Scientist: The target is a cysteinyl-tRNA ligase anticodon binding domain-containing protein from Pseudomonadota: MGLLTVNPDEYLQEVSQGLAVAEIDQLITARNAARTQKNWAEADRIRDVLQAQGVVLEDSATGTSWRRG

The starting nanobody, numbered sequentially rather than by an antibody scheme, is: QVQLVESGGGSVQAGGSLRLSCAASGYTIDKLIVAWFRQAPGKGDERVAVIFPGVGVTNYADSVKGRFTISQDNAKNTVYLQMNSLKPEDTALYYCASLRLLARTGGYDNWGQGTQVTVSS

The two are predicted to dock like this:
């Protein structure tokens, strides 16, 4: 049996795919702070940044979650 | 077309400091998400630091938190990585990459060629 390895090009490309989970979480925290301060323009700007990078926010009564879109 | 050119690499003893520069042209950095990556021998690429223009958010890898600081100077169209308290395990090729802040490009779409940092014990 030969060794099956992950395609090196595909593996390296995963590292370059945009925002990391920790970065998304920090942006959501910054958006929550903006909303608490009633800085709605900044909150909307942060949502627009996330959405442009393929991150869709889902607001609910219990908080904000996200998924890649 | 965005172009990124790194400078400031070199050799330093453990405990020393270096400041890397990522000079951008063809686009203004206040509309770019800029990250520093590093590639050490035998390891995959690691995103070391990222800065989001306008929102005041930065993020760091746990391995460098408290020692490295990313910053930007809009007048010089340049992003910096200040590296303090350097360790031999920080030895790597350091390179910057950018994403356009408000455009979907499928990931970092502009990459610098890198600058070598070597930390000796």
């Amino acid at each position: 049996m030969g060794l099956l390895t992950v395609n090196p090009d595909e593996y390296l490309q995963e590292v370059s795919q945009g925002l990391a989970v920790a970065e998304i979480d920090q942006l959501i925290t910054a958006r929550n702070a903006a909303r608490t301060q009633k800085n709605w323009a900044e909150a909307d700007r942060i949502r627009d940044v996330l959405q442009a990078q393929g991150v869709v926010l889902e607001d609910s009564a219990t908080g904000t979650s996200w998924r890649r879109g | 077309q965005v172009q990124l050119v790194e400078s400031g690499g070199g050799s330093v003893q453990a405990g020393g400091s270096l400041r890397l520069s990522c000079a951008a042209s063809g686009y203004t950095i206040d509309k770019l998400i800029v990250a520093w990556f590093r590639q050490a021998p035998g390891k995959g690429d690691e995103r070391v630091a990222v800065i989001f223009p306008g929102v005041g958010v930065t993020n760091y890898a746990d391995s460098v938190k408290g020692r490295f600081t990313i910053s930007q100077d809009n007048a010089k169209n340049t992003v910096y990585l200040q590296m303090n308290s350097l360790k031999p395990e920080d030895t790597a090729l350091y390179y910057c990459a950018s994403l356009r802040l408000l455009a979907r490009t499928g990931g970092y779409d502009n990459w610098g060629q890198g600058t070598q940092v070597t930390v000796s014990s």

Colleague: Every structure and effect on binding here comes from computation, not experiment.

Scientist: Would switching to the p.Leu101Glu variant, in CDR3, improve our hit?

Colleague: Yes, a predicted improvement, and it becomes the parent for further mutations. Like leucine, glutamate lies against target Val49 and makes a backbone hydrogen bond to target Gln53. It adds a salt bridge with target Arg45, which probably explains the gain, though other contacts also shift.

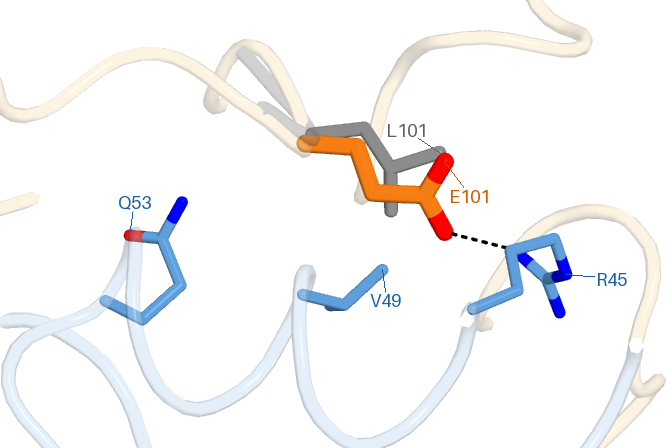
The p.Leu101Glu site, with the old side chain gray, the new one orange, and target Arg45, Val49 and Gln53 blue. Dashes in these pictures mark polar contacts in a single prediction; some don't hold up in repeat predictions, and the text doesn't count them.

Scientist: Rate p.Val50Asn, in CDR2, as positive, negative or null for affinity.

Colleague: Strongly negative, by prediction. Valine rests against target Glu23, whereas the variant has no reliable pose. A polar amide may be costly where a compact hydrophobic group fits.

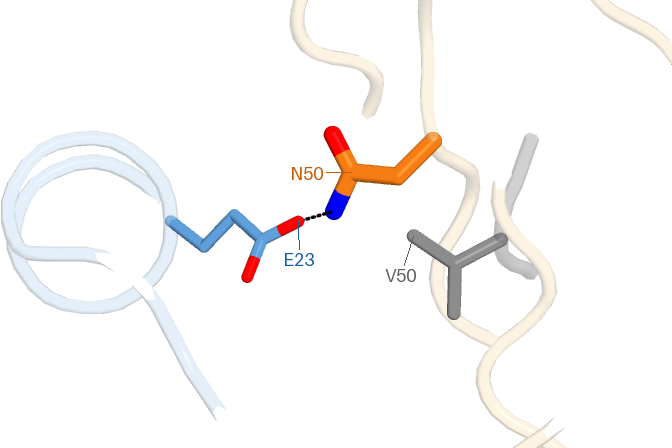
The p.Val50Asn site with target Glu23.

Scientist: Is p.Arg104Ser, in CDR3, a gain, a loss or neutral for binding?

Colleague: Neutral in the model, so the parent stays. Arginine hydrogen-bonds to the target's Gln51 backbone and touches its Ala52; serine bonds to the Ala52 backbone instead. One polar contact seems to replace another.

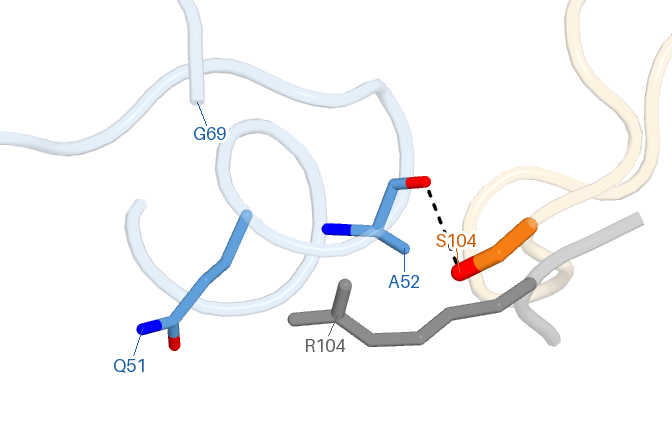
The p.Arg104Ser site with target Gln51, Ala52 and Gly69.

Scientist: Does p.Val55His, in CDR2, make the binder stickier?

Colleague: No, it is predicted to be less sticky. Valine only grazes target Leu27, Ala30, Glu42, Arg45 and Ile46. Histidine meets that Glu42 and hydrogen-bonds to it, but the ring may be too bulky here.

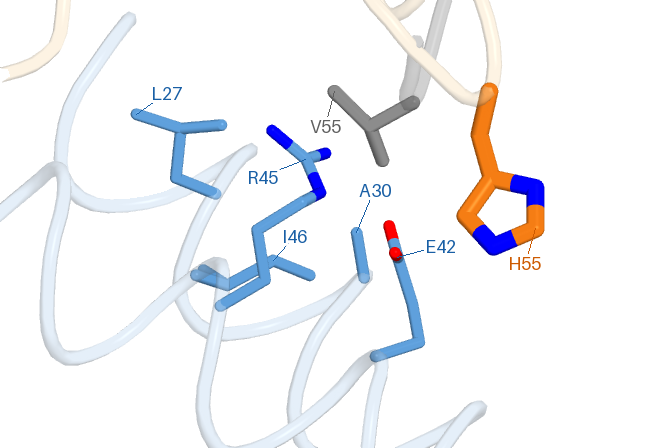
The p.Val55His site with target Leu27, Ala30, Glu42, Arg45 and Ile46.

Scientist: Would swapping the parent for p.Val55Thr improve it?

Colleague: Yes, a computed improvement, and this is the new parent. Threonine settles against target Ala30 and Ile46, although binder Asn59 loses its packing with target Gln26. A valine-sized side chain seems to fit, but no contact reveals a role for the hydroxyl.

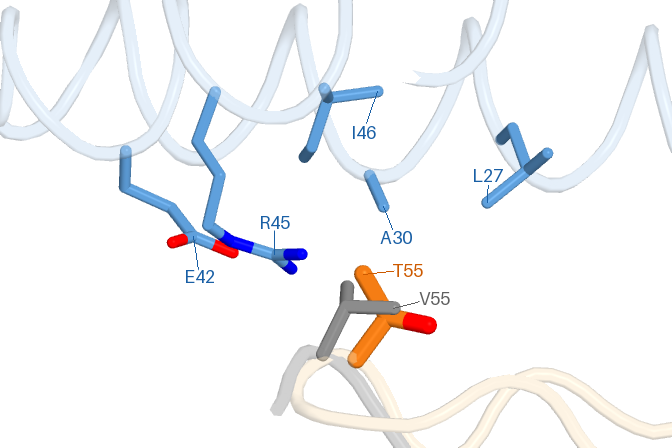
The p.Val55Thr site with target Leu27, Ala30, Glu42, Arg45 and Ile46.

Scientist: How does p.Glu101Phe, in CDR3, rate for affinity?

Colleague: The prediction is strongly negative. No convincing complex emerges, plausibly because phenylalanine cannot replace glutamate's salt bridge with target Arg45.

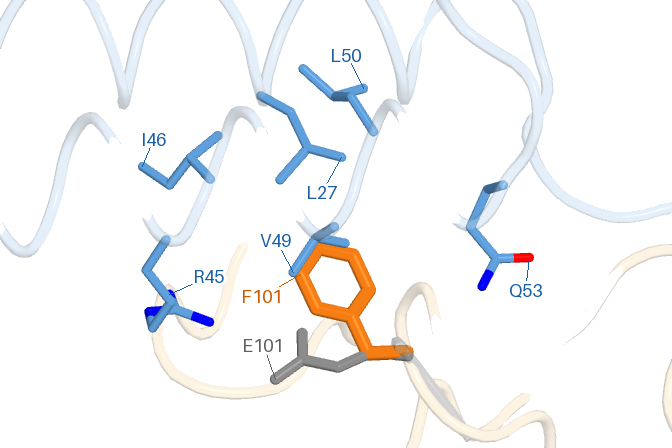
The p.Glu101Phe variant overlaid on the parent's pose, with target Arg45, Val49 and Gln53.

Scientist: Label p.Tyr108Lys, also in CDR3, as gain, loss or neutral.

Colleague: A large predicted loss. Tyrosine lies against target Ser16 and Gln17, with a hydrogen bond between its backbone and that serine's. The variant cannot be placed reliably; a flexible, charged chain may be a poor substitute for the ring.

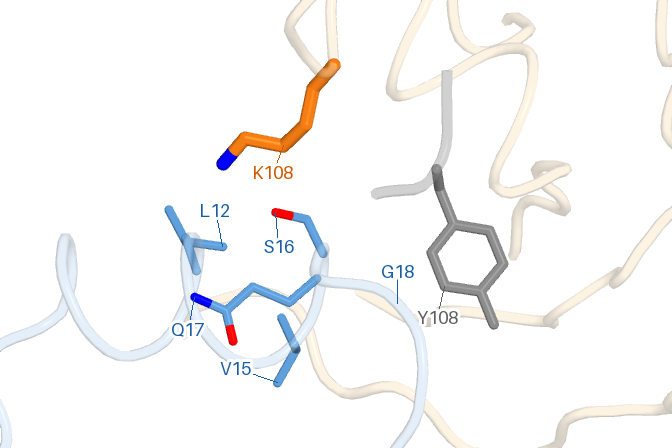
The p.Tyr108Lys variant overlaid on the parent's pose, with target Val15, Ser16 and Gln17.

Scientist: Does p.Tyr108Arg make it stickier?

Colleague: No, far less sticky in the model, with no dependable pose. Arginine has a flat end group, but apparently cannot reproduce tyrosine's fit against target Ser16 and Gln17.

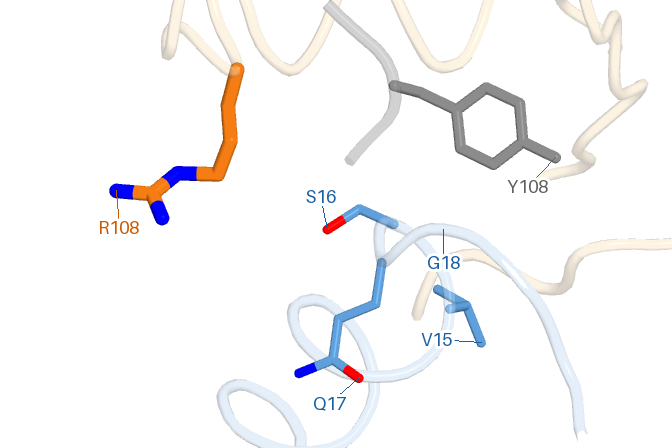
The p.Tyr108Arg variant overlaid on the parent's pose, with target Val15 through Gly18.

Scientist: Would p.Pro53Arg, in CDR2, improve on the parent?

Colleague: No, a major predicted setback. Proline only brushes target Arg45, and the variant's placement is uncertain, so contacts explain little. Proline may shape the loop, or the two arginines may repel each other.

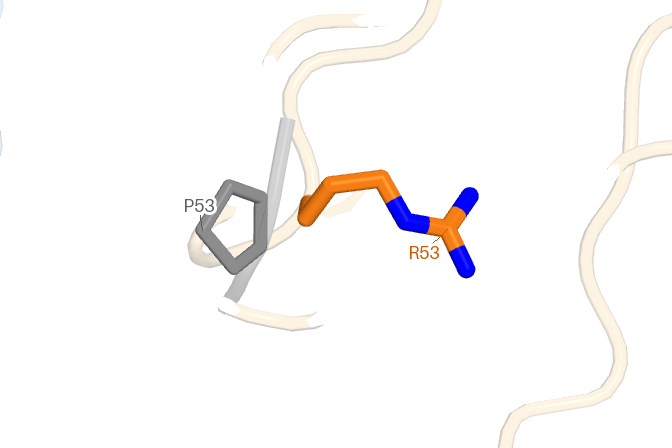
The binder's p.Pro53Arg site.

Scientist: Is p.Leu102Tyr, in CDR3, positive, negative or null?

Colleague: Negative for expected affinity. Both side chains sit against target Asp48 and Val49, and binder Asn59 even gains packing and a hydrogen bond with target Gln26. The contacts don't explain the decline.

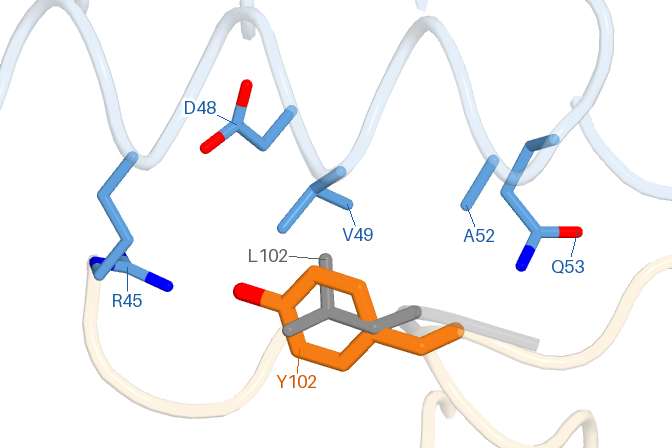
The p.Leu102Tyr site with target Asp48, Val49 and their neighbours.

Scientist: Gain, loss or neutral for p.Val57Asn, in CDR2?

Colleague: A computed loss. Valine's packing against target Gln26 and Leu27 gives way to a hydrogen bond with that glutamine's backbone. Binder Asn59 also bonds to the glutamine, while binder Phe37 loses touch with target Val15. Hydrophobic packing appears more valuable here than the added bonds.

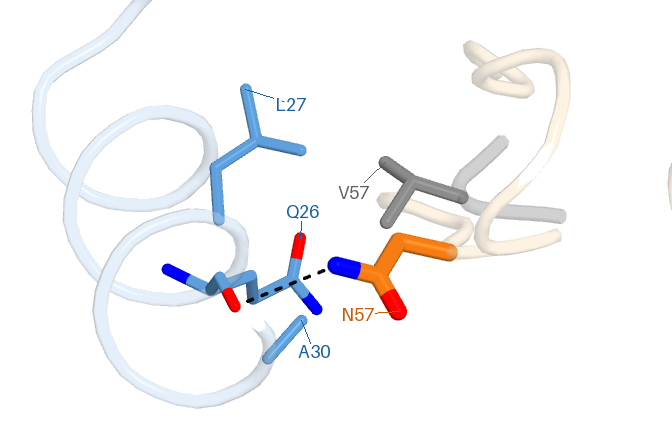
The p.Val57Asn site with target Gln26, Leu27 and Ala30.

Scientist: Is the binder stickier with p.Tyr108Glu, in CDR3?

Colleague: No, it is predicted to be much less sticky, and no clear binding arrangement emerges. Both charges fare badly, suggesting that tyrosine's uncharged ring against target Ser16 and Gln17 is what matters.

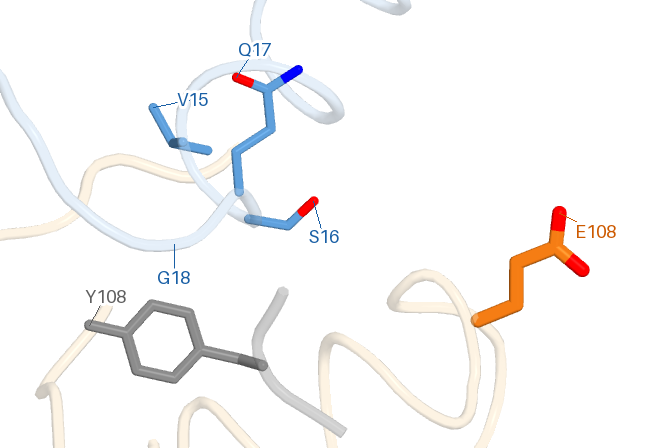
The p.Tyr108Glu variant overlaid on the parent's pose, with target Val15 through Gly18.

Scientist: Would trading the parent for p.Glu101Gln improve our hit?

Colleague: No, a severe modelled setback, without a trustworthy pose. Glutamine keeps roughly glutamate's shape but lacks its charge, which points to the salt bridge with target Arg45 as important.

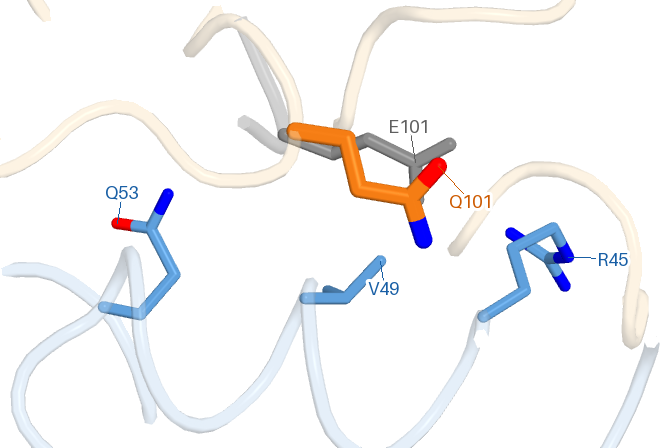
The p.Glu101Gln variant overlaid on the parent's pose, with target Arg45, Val49 and Gln53.

Scientist: Rate p.Arg104Phe, in CDR3, for affinity.

Colleague: Strongly negative, as computed. Packing moves from target Ala52 to Gln53. Elsewhere, binder Phe37 and Trp111 lose contact with target Val15 and Ser16, respectively, and binder Arg47 loses its hydrogen bond to the target's Gly18 backbone. Since serine is tolerated, the ring may be unsettling the wider interface.

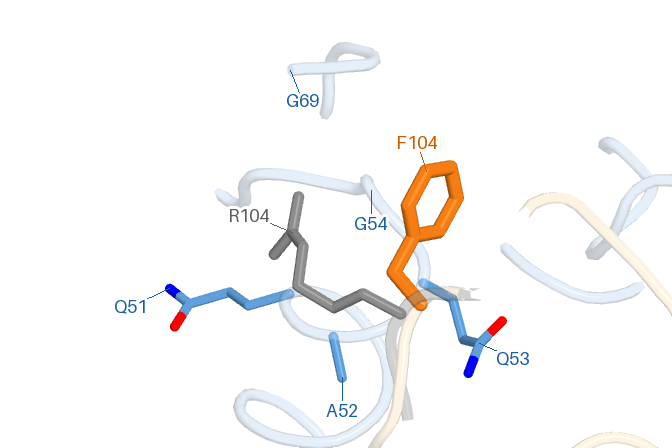
The p.Arg104Phe site with target Gln51 through Gly54, and Gly69.

Scientist: Which label fits p.Thr55Leu, in CDR2: gain, loss or neutral?

Colleague: Loss, by prediction. Leucine keeps contact with target Ile46 but exchanges target Ala30 for Arg45. As with histidine, a larger side chain seems less suited to this spot.

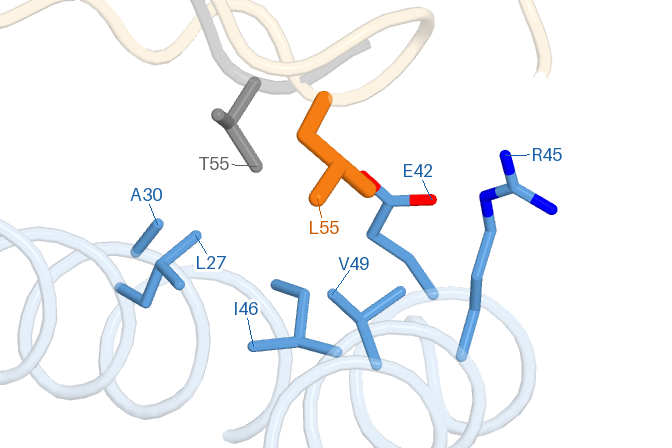
The p.Thr55Leu site with target Ala30, Arg45, Ile46 and their neighbours.

Scientist: Does p.Arg100Thr, in CDR3, make it stickier?

Colleague: No, about equally sticky in the model, so the parent stays. The hydrogen bond to target Gln53 survives, as it uses the binder's backbone. Binder Phe37 loses contact with target Val15, and binder Tyr108 its backbone bond to target Ser16, at no evident net cost.

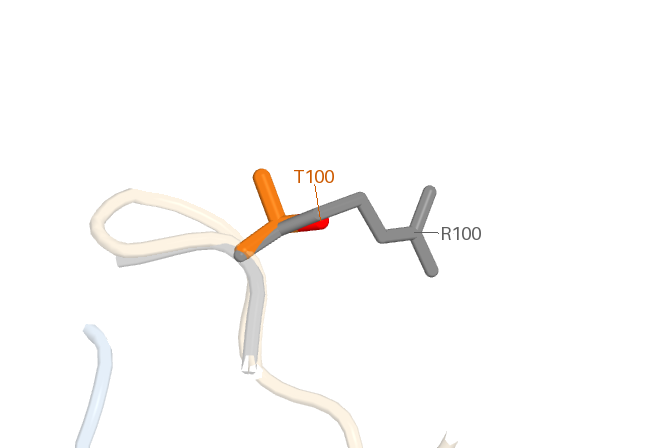
The binder's p.Arg100Thr site.

Scientist: Would the p.Glu101Tyr variant be an improvement?

Colleague: No, a large predicted setback, with no well-defined complex. Tyrosine's hydroxyl can hydrogen-bond, but apparently cannot stand in for a negative charge beside target Arg45.

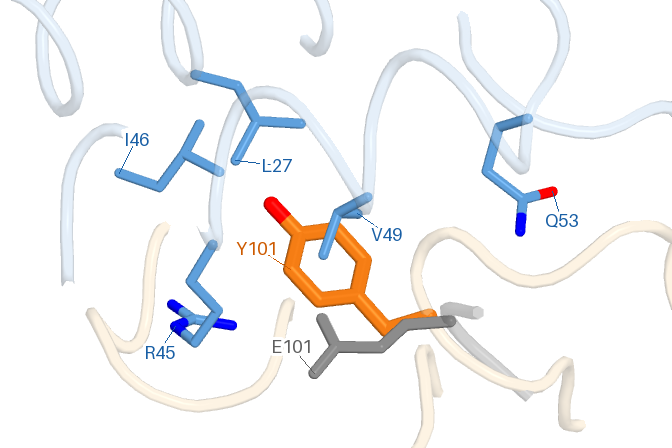
The p.Glu101Tyr variant overlaid on the parent's pose, with target Arg45, Val49 and Gln53.

Scientist: Positive, negative or null for p.Arg100Asp?

Colleague: Positive for predicted affinity, and it becomes the parent. Aspartate only skims target Gln53, losing the backbone hydrogen bond. Binder Thr55 gains contact with target Leu27, while binder Leu99 loses packing with target Gln53 and binder Arg47 its bond to target Gly18. These changes don't readily explain the gain. Since threonine makes little difference, simply removing arginine seems insufficient.

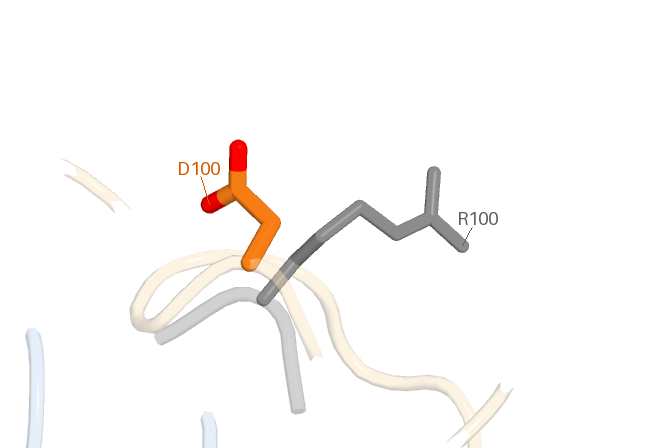
The binder's p.Arg100Asp site.

Scientist: Label p.Leu99Lys, in CDR3, as gain, loss or neutral.

Colleague: Neutral as modelled, so leucine stays. It hardly reaches target Gln53, whereas lysine hydrogen-bonds to that residue. The cost of ordering and desolvating lysine may cancel the benefit.

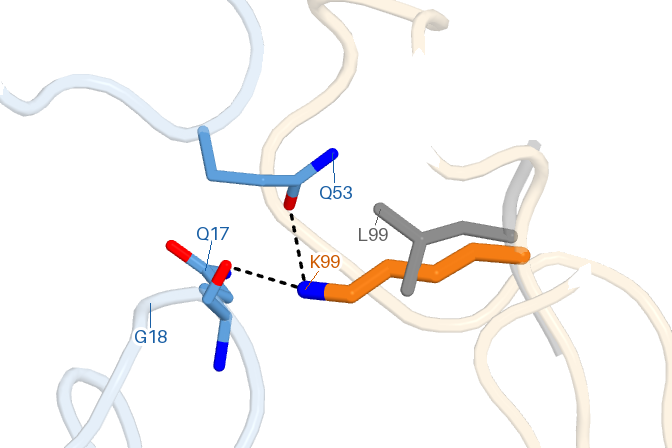
The p.Leu99Lys site with target Gln17, Gly18 and Gln53.

Scientist: Which design comes out best overall?

Colleague: The one carrying p.Leu101Glu, p.Val55Thr and p.Arg100Asp, predicted to bind far better than the start: QVQLVESGGGSVQAGGSLRLSCAASGYTIDKLIVAWFRQAPGKGDERVAVIFPGTGVTNYADSVKGRFTISQDNAKNTVYLQMNSLKPEDTALYYCASLDELARTGGYDNWGQGTQVTVSS

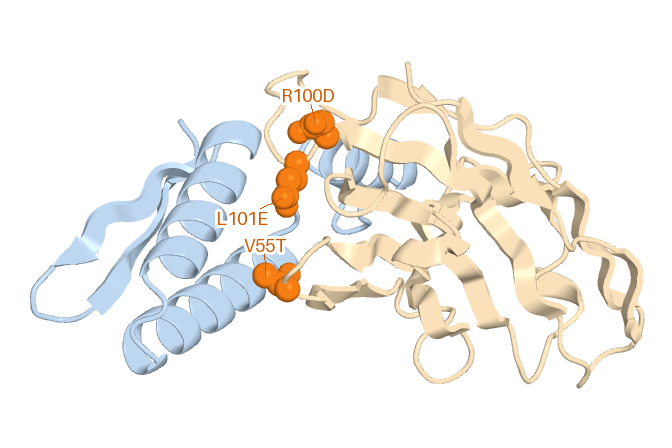
The final complex, with the target pale blue, the binder pale orange, and the mutated side chains Thr55, Asp100 and Glu101 as orange spheres.

Scientist: What does this target want from a binder?

Colleague: In CDR3, the predictions favor glutamate at 101 to pair with target Arg45, leucine at 102 against target Asp48 and Val49, and tyrosine at 108 against target Ser16. Aspartate is preferred at 100, for unclear reasons, while 104 accepts arginine or serine.

In CDR2, they favor compact side chains: valine at 50 against target Glu23, proline at 53, threonine at 55 among target Leu27, Ala30 and Ile46, and valine at 57 against target Gln26 and Leu27. Binder Phe52 and Asn59 also meet target Glu23, which forms a salt bridge with Arg47 of the binder's framework, though no variant tests these positions.

They argue against an uncharged residue at binder position 101, charged ones at 108, asparagine at 50 or 57, arginine at 53, larger side chains at 55, tyrosine at 102 and phenylalanine at 104. An extra hydrogen bond alone is no assurance of better predicted binding, especially when it replaces hydrophobic packing.